Engineer: Which surface does the binder cover? The target is a ferric uptake regulator family protein from Rhodanobacteraceae, possibly just one domain of it.

Target sequence: MTEPGRLEARCRAAGLRLTAPRRALLDALRRADATVDAVALLQAAQRQHAELRLGTVYRFLRELERLGLAHAEAQPHGRMRWRLAEAGTADDGAVLRRMHDFLHELEALGLAAPATDVPPPAPDPTLRLLQQVAARLGYRLAPLQPPAY

Starting binder, 75 residues: DLLRRLRLRPVFPPRLFRDDDGESVFLSAVFVTEDGTIIYLFFFVSDNRLFAKVVTVRDGRERTRLFRVERLRRR

Predicted starting complex, target first:
């Protein structure tokens, strides 16, 4: 069970801006026992934010889905239903194993080209970290576009 | 472990999904660095080749970069 403060922190860490109406929508999603449609979420949040409109709710839900924080479930009839993604323990080994399995599966299909030369050093600290992660998995990230400037 | 030594904190488990055209497979991973930079790492297929997209967000600024994923030589 996810506490409200932990859910909000997780969303902010994923890059989501949380306005007061968005926090009310997020809390309604958290309290739902099962999947819920956007109209039900709107009604729950309108108790505190009467100005909120359905289009705003759908845009928020799509943003959550894009960030992996919510799942949409198509229905044979009726509206799309939504739920929060499970808060998994983000174990370092499990993350690396998932990435390794994905990349090796695609390599077996011939989708990863062999490296042809020694890569240049990464231009910034973030890319240096990601290159170390990729190298641990057996890969390197070769730039498609040189950095601006 | 590697991620801990690099001070990269995963936000949630990596997620696998397909896009609208059904030909692309995605793996997304999100990390936070010690200084608060958020890193979105996507692995995806386009034109039967494997790519990575890296989006970094720091102080409200977003930077996107694209890479080919290349296999390192094996012994």
């Amino acid at each position: 069970m996810t506490e409200p403060g932990r859910l909000e922190a997780r969303c902010r860490a994923a890059g989501l801006r949380l306005t007061a109406p968005r926090r009310a929508l997020l809390d309604a999603l958290r309290r739902a026992d099962a999947t819920v449609d956007a109209v039900a979420l709107l009604q729950a949040a309108q108790r505190q934010h009467a100005e909120l409109r359905l289009g705003t709710v759908y845009r928020f839900l799509r943003e959550l889905e894009r960030l992996g924080l919510a799942h949409a479930e198509a229905q044979p009839h009726g509206r799309m239903r939504w739920r929060l993604a499970e808060a998994g323990t983000a174990d370092d080994g499990a993350v690396l194993r998932r990435m390794h399995d994905f990349l090796h599966e695609l390599e077996a299909l011939g989708l990863a080209a062999p490296a042809t030369d020694v890569p240049p050093p990464a231009p910034d600290p973030t890319l240096r970290l990601l290159q170390q992660v990729a190298a641990r998995l057996g890969y390197r990230l070769a730039p498609l576009q040189p950095p601006a400037y | 472990d590697l991620l801990r030594r690099l001070r990269l904190r995963p936000v949630f488990p990596p997620r696998l999904f397909r896009d609208d055209d059904g030909e692309s497979v995605f793996l997304s991973a999100v990390f936070v660095t010690e200084d608060g930079t958020i890193i979105y790492l996507f692995f995806f297929v386009s034109d039967n080749r494997l790519f990575a997209k890296v989006v970094t967000v720091r102080d409200g600024r977003e930077r996107t970069r694209l890479f080919r994923v290349e296999r390192l030589r094996r012994r």

Analyst: It covers a largely hydrophobic face of the target's helices, from about Asp92 to Arg136, and pairs with the strand running from Tyr139 to Pro143. All structures and effects here are computed, with none measured by experiment. Substitutions are always in the binder, and the parent is the best design so far.

Engineer: The first round combines R15W, E70D and R71Q. Binder Arg15 has no steady contact. Glu70 and Arg71 form backbone hydrogen bonds with the target and salt bridges to its Arg140 and Glu107, respectively. What happens to binding?

Analyst: It is predicted to become much weaker, with no reliable pose. Aspartate shortens the reach and glutamine removes a charge, so both bridges may suffer, but the three effects cannot be separated.

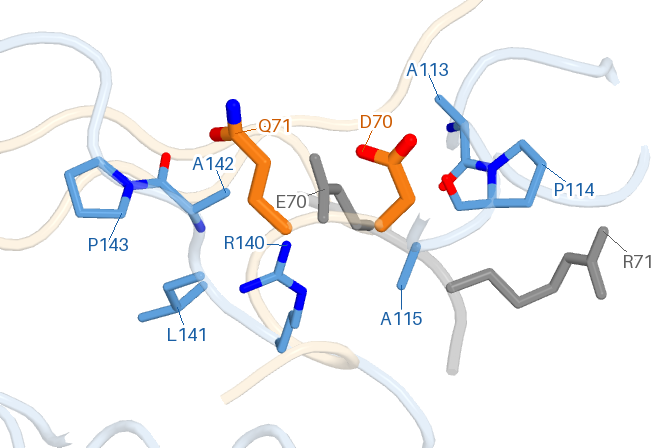
E70D and R71Q near target Ala115 and Arg140, with old side chains gray, new ones orange and target residues blue. These views use one predicted model apiece and draw its polar contacts as dashes; the text goes by what most predictions agree on, which may be fewer bonds.

Engineer: Binder Arg68 lies against target Ala142 and Leu144 and makes a backbone hydrogen bond with Ala142. Is R68G likely to gain or lose affinity?

Analyst: Neither; predicted affinity holds, and the parent stays. The pose shifts and the packing goes, but glycine keeps the hydrogen bond, suggesting that the backbone matters most here.

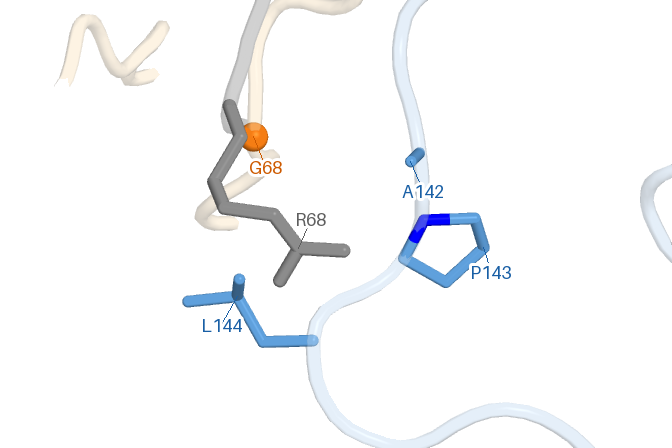
R68G beside target Ala142, Pro143 and Leu144.

Engineer: Next come V32N, I39M and T56P. Binder Val32 has no stable partner, Ile39 touches target Thr126 and Leu130, and Thr56 touches Thr126. Does it bind better?

Analyst: No, about the same in the model. None of the new residues holds a contact, but in a shifted pose binder Leu3, Arg5 and Phe12 pick up packing, which may compensate.

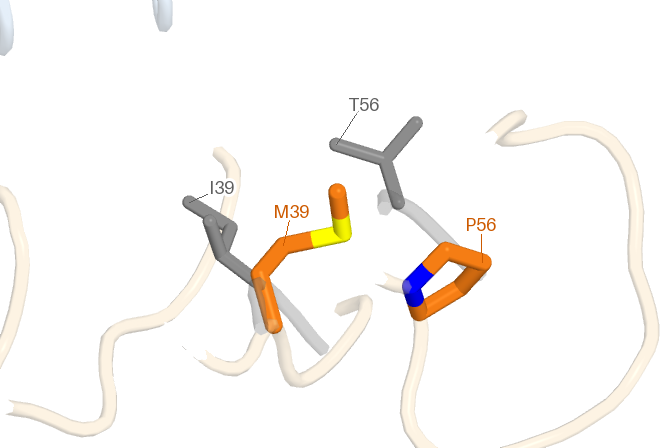
I39M and T56P, with no target residue near enough to draw.

Engineer: Take V25G, L50W and L66M. Binder Val25 touches target Phe102. Leu50 nestles against Leu103, Leu106 and Leu111, and Leu66 against Leu144. Does this variant retain less affinity than the parent?

Analyst: Yes, far less is predicted, and its placement is uncertain. Tryptophan may overfill the leucine cluster, while glycine removes packing and may loosen its strand. Either could contribute.

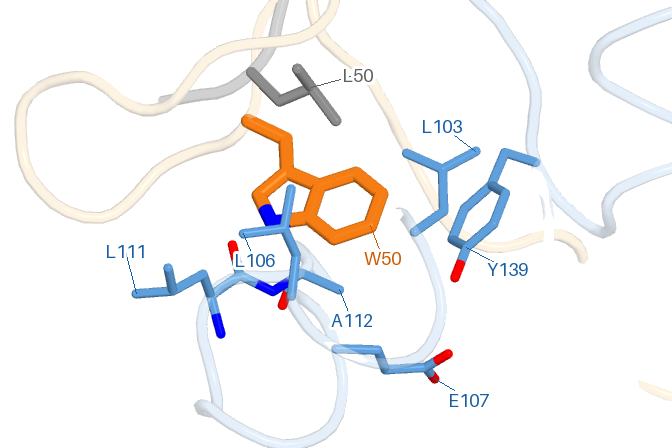
L50W among target Leu103, Leu106 and Leu111.

Engineer: Binder Arg49 only grazes target Leu111. What consequence does R49L have?

Analyst: Essentially none for predicted binding. Leucine also just brushes Leu111, though the pose moves. The site seems too peripheral to reward a hydrophobic side chain.

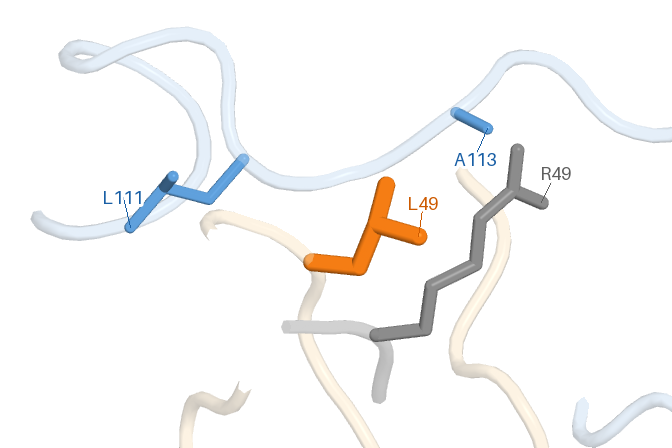
R49L near target Leu111 and Ala113.

Engineer: Binder Ile38 has no lasting contact with the target. How do you assess I38E?

Analyst: Affinity probably holds, by the prediction. The pose shifts, and the glutamate comes near target Arg6 without forming a salt bridge. Opposite charges merely being nearby appears to add little.

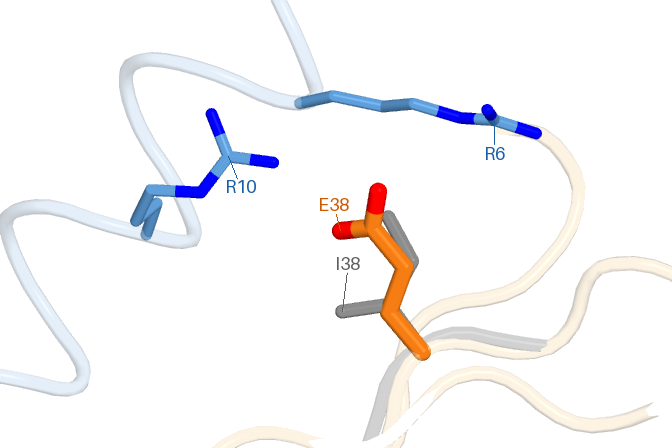
I38E near target Arg6 and Arg10.

Engineer: Now L3V, R4T and L50F. Binder Leu3 rests on target Asp92, Val95 and Leu96, Arg4 skims Asp92, and Leu50 sits in the leucine cluster. Is binding better?

Analyst: No, it is predicted to be far worse, with no convincing complex. An aromatic ring may again fit poorly at position 50, but the shorter valine at 3 could also be responsible.

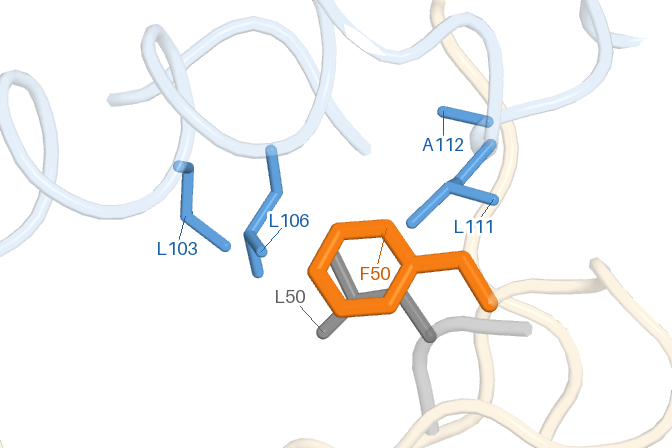
L50F against target Leu103, Leu106 and Leu111.

Engineer: With L41G and E70P, is less affinity retained? Binder Leu41 hardly reaches target Met99, while Glu70 holds Arg140 through both backbone and side chain.

Analyst: Yes, much less is expected, and no pose is dependable. Proline has neither the charge nor the backbone NH for strand pairing. Glycine at 41 may also destabilize the binder's sheet.

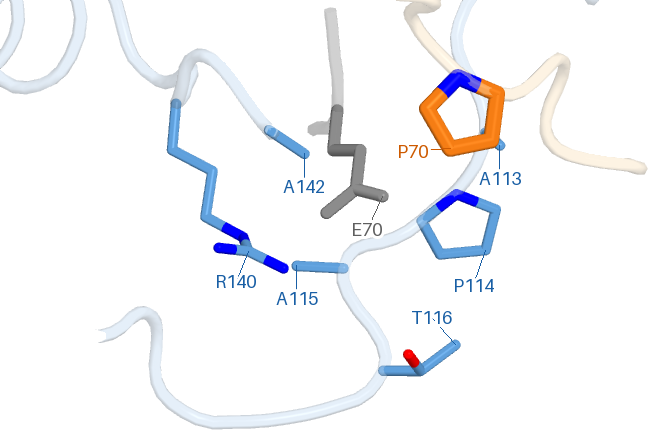
E70P beside target Ala115, Arg140 and Ala142.

Engineer: What follows from V45L, R65K and F67I? Binder Val45 touches target Leu106 and Leu111, Arg65 pairs with Asp124, and Phe67 covers Leu127 and Leu141 through Pro143.

Analyst: Predicted binding is unchanged, so the starting design remains the parent. Despite a shifted pose, Leu45 keeps its partners, Lys65 keeps the salt bridge, and Ile67 loses only Pro143. Preserving each side chain's character probably explains the tolerance.

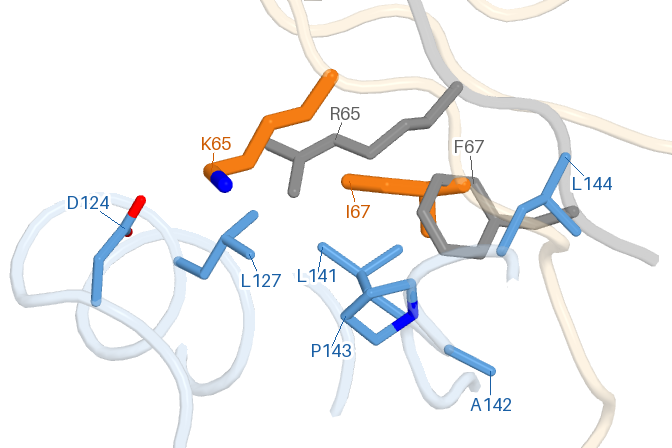
F67I and R65K with target Asp124, Leu127 and Leu141 through Leu144.

Engineer: Consider D1S, L2F and R73F. Binder Asp1 grazes target Asp92, Leu2 lies on Val133 and Arg136, and Arg73 has no steady partner. Gain or loss?

Analyst: Likely neither, in the model. Ser1 touches target Thr89 and hydrogen bonds to Asp92, Phe2 adds Leu96, and Phe73 stays unengaged. Why the added contacts bring no benefit is unclear.

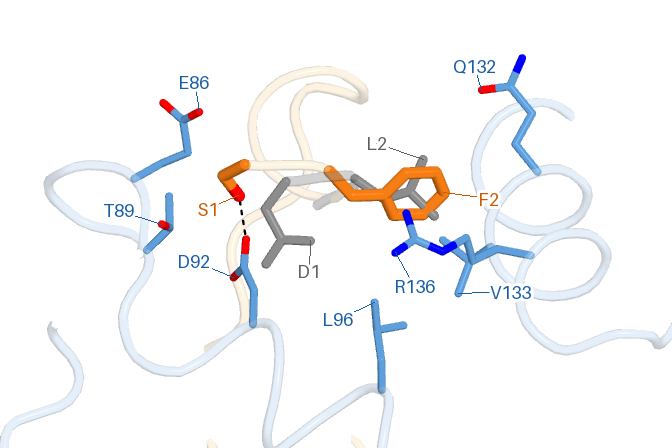
L2F and D1S near target Thr89, Asp92, Leu96, Val133 and Arg136.

Engineer: Binder Phe17 makes no consistent contact. Does F17R improve binding?

Analyst: Yes, predicted binding is better, and this becomes the parent. Arg17 forms a salt bridge with target Glu73, although it also approaches the positive Arg83. Binder Arg73 gains a bridge to target Asp117. A long polar side chain seems to find partners that the ring could not.

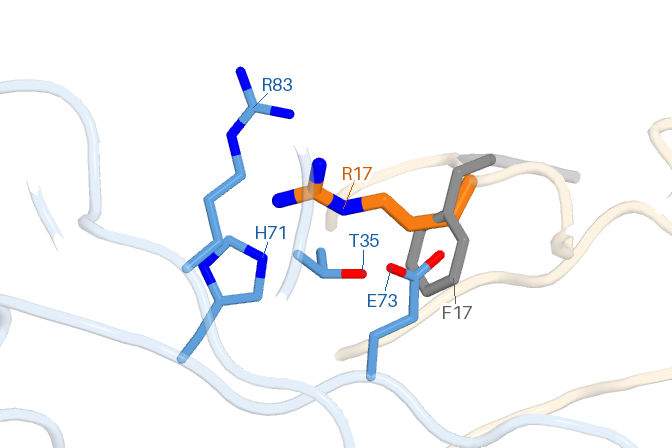
F17R near target His71, Glu73 and Arg83.

Engineer: On that parent come F31E, F42R and R65E. Binder Phe31 touches target Val95, Phe42 touches Glu73 and Ala74, and Arg65 pairs with Asp124. Is less affinity retained?

Analyst: Yes, far less by the prediction. The pose moves, and Glu31 bridges to target Arg10, but Arg42 makes only glancing contact and Glu65 loses Asp124. Reversing that charge and removing two aromatic rings plausibly outweighs the new bridge.

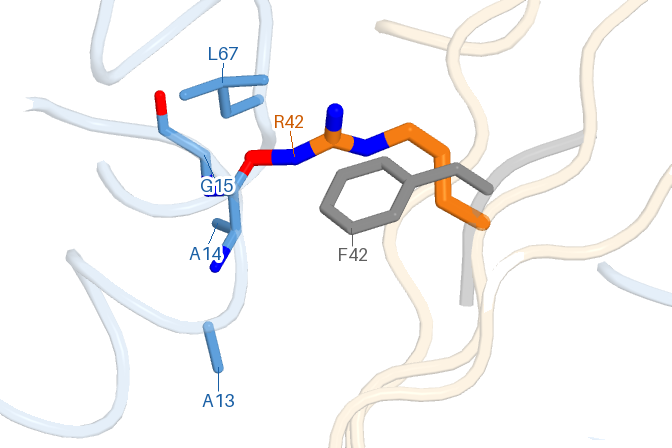
F42R near target Ala13, Ala14, Gly15 and Leu67.

Engineer: Binder Leu6 leans on target Leu129 and Gln132, while Val32 has no regular contact. What do L6V and V32F do?

Analyst: Modelled binding becomes much weaker. Neither new residue engages the target, and binder Leu3 leaves target Asp92 and Val95. Valine is shorter and less suited to a helix, so it may unseat this one, though Phe32 cannot be cleared.

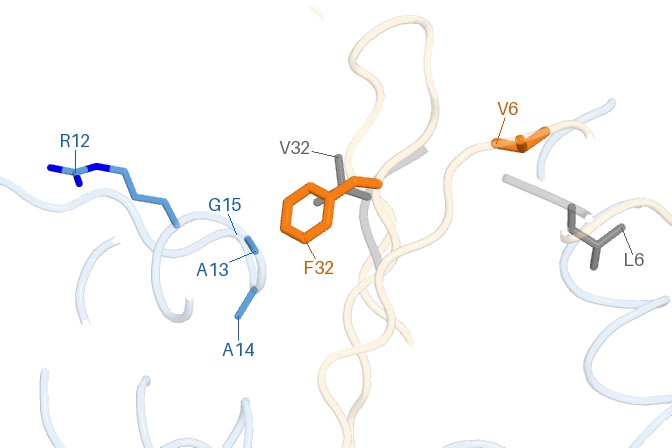
L6V and V32F, with target Arg12 through Gly15 drawn.

Engineer: Would V11L with A29V gain or lose affinity? Binder Val11 brushes target Glu65 and Gly68, and Ala29 holds no contact.

Analyst: A gain is predicted, and both substitutions carry forward. Leu11 has no steady partner, while Val29 reaches target Met99. Extra packing on that hydrophobic face is a plausible cause, but neither substitution appears alone.

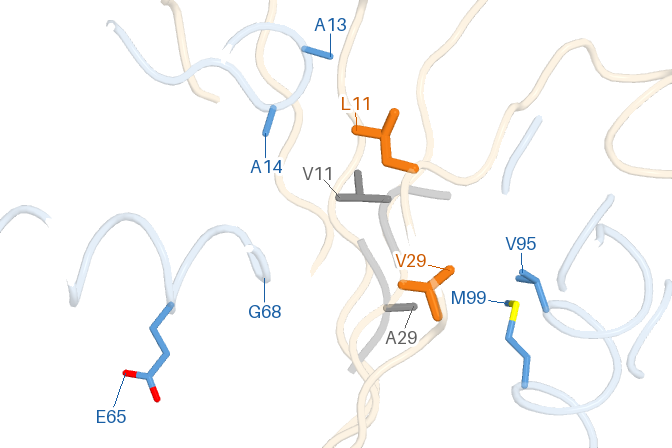
V11L and A29V with target Glu65, Gly68, Val95 and Met99.

Engineer: Next are L2F, R15E and N48R. Binder Leu2 touches target Val133 and Arg136. Arg15 now hydrogen bonds to His71 and sits near Arg83, and Asn48 lies on Leu111. Better binding?

Analyst: Yes, better in the model, and all three enter the parent. Phe2 adds target Leu96 and Gln132, Glu15 has no steady contact, and Arg48 only skims Leu111. Broader packing and relief of repulsion from Arg83 may both help. L2F was part of a neutral round earlier, so it cannot simply take the credit.

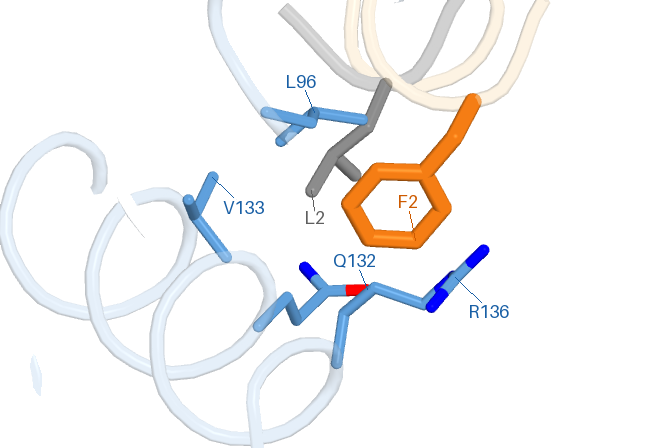
L2F among target Leu96, Gln132, Val133 and Arg136.

Engineer: In this parent, binder Arg17 lies on target Ala14 and hydrogen bonds to the backbone of Leu67. Does R17Y retain less affinity?

Analyst: Yes, less is predicted, so arginine stays. Tyrosine finds no stable contact, like the original phenylalanine. Arginine's flexible reach and hydrogen bond donors probably suit this polar edge better than a ring does.

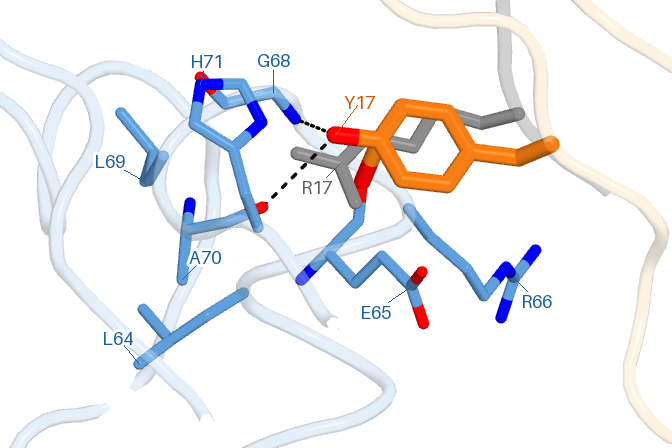
R17Y near target Leu64, Glu65, Arg66 and His71.

Engineer: Binder Phe43 sits against target Met99, Phe102 and Leu103. What consequence does F43Y have?

Analyst: Computed binding becomes much weaker. The pose shifts, Tyr43 holds no contact, and the binder's first helix loses some packing. The only addition is a hydroxyl, which is probably costly to bury among nonpolar side chains.

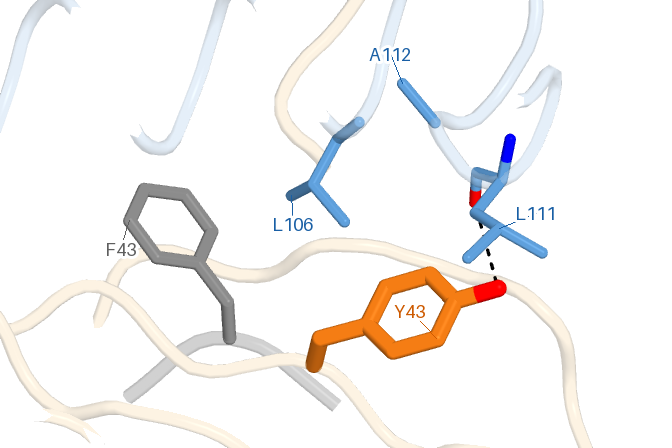
F43Y with target Leu106, Leu111 and Ala112.

Engineer: Binder Phe12 now touches target Arg6, Ala9, Arg10 and Ala87. How do you assess F12A?

Analyst: It is predicted to lose affinity. Alanine merely grazes target Ala90, and binder Pro10 and Pro13 lose contacts too. The ring likely both covers that patch and steadies its own loop.

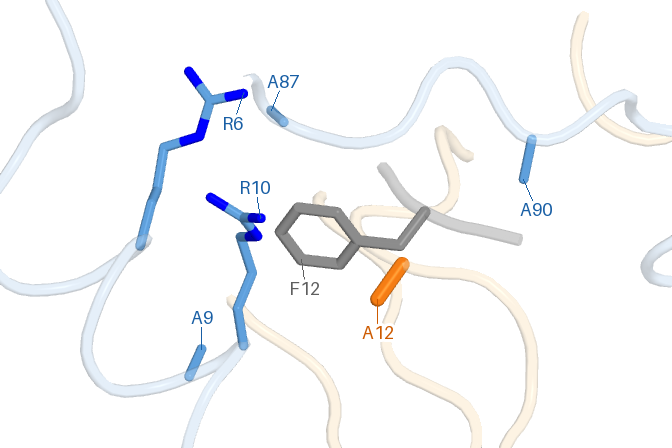
F12A near target Arg6, Ala9, Arg10, Ala87 and Ala90.

Engineer: Take P10H, V45I and E62L. Binder Pro10 rests on target Ala90, Asp92 and Val95, Val45 on Leu106 and Leu111, and Glu62 pairs with Arg12. Does it bind better?

Analyst: No, far worse in the prediction. His10 keeps only Val95, Leu62 loses the salt bridge, and binder Phe12 leaves target Arg6 and Ala9. Ile45 keeps its partners, so the changes at 10 and 62 are the likelier causes.

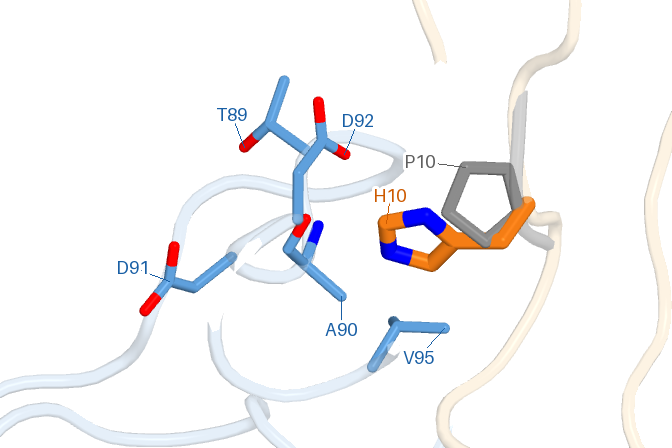
P10H beside target Thr89 through Asp92 and Val95.

Engineer: Which design is best overall?

Analyst: The one carrying L2F, V11L, R15E, F17R, A29V and N48R. Its interface is modelled with confidence, and its predicted binding is far better than at the start.

Final sequence: DFLRRLRLRPLFPPELRRDDDGESVFLSVVFVTEDGTIIYLFFFVSDRRLFAKVVTVRDGRERTRLFRVERLRRR

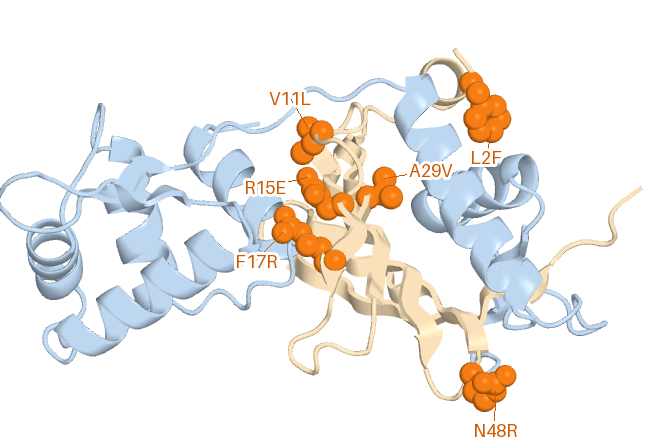
The whole final complex, with the target pale blue, the binder pale orange and side chains that differ from the start as orange spheres.

Engineer: So what does this target want from a binder?

Analyst: The predictions favor close nonpolar packing on its helices. Binder Phe43, Leu27, Val29 and Leu16 cover the face around target Met99 and Phe102, while Leu50 and a medium aliphatic residue at 45 meet the leucine cluster. The binder's helix contributes Phe2, Leu3 and Leu6, followed by Pro10 and a large ring at 12.

They also favor backbone pairing from binder positions 68 to 72, where the side chain at 68 is dispensable, with a hydrophobic residue at 67. Around the rim they favor arginine at 17, a positive charge at 65 for target Asp124, and glutamates at 62 and 70 for target Arg12 and Arg140.

The clearest things to avoid are a hydroxyl on the ring at 43, alanine at 12 and tyrosine at 17. On less certain evidence from combined substitutions, the predictions also disfavor aromatics at 50, shorter side chains at 3 and 6, proline in the pairing strand, and breaking the rim's salt bridges.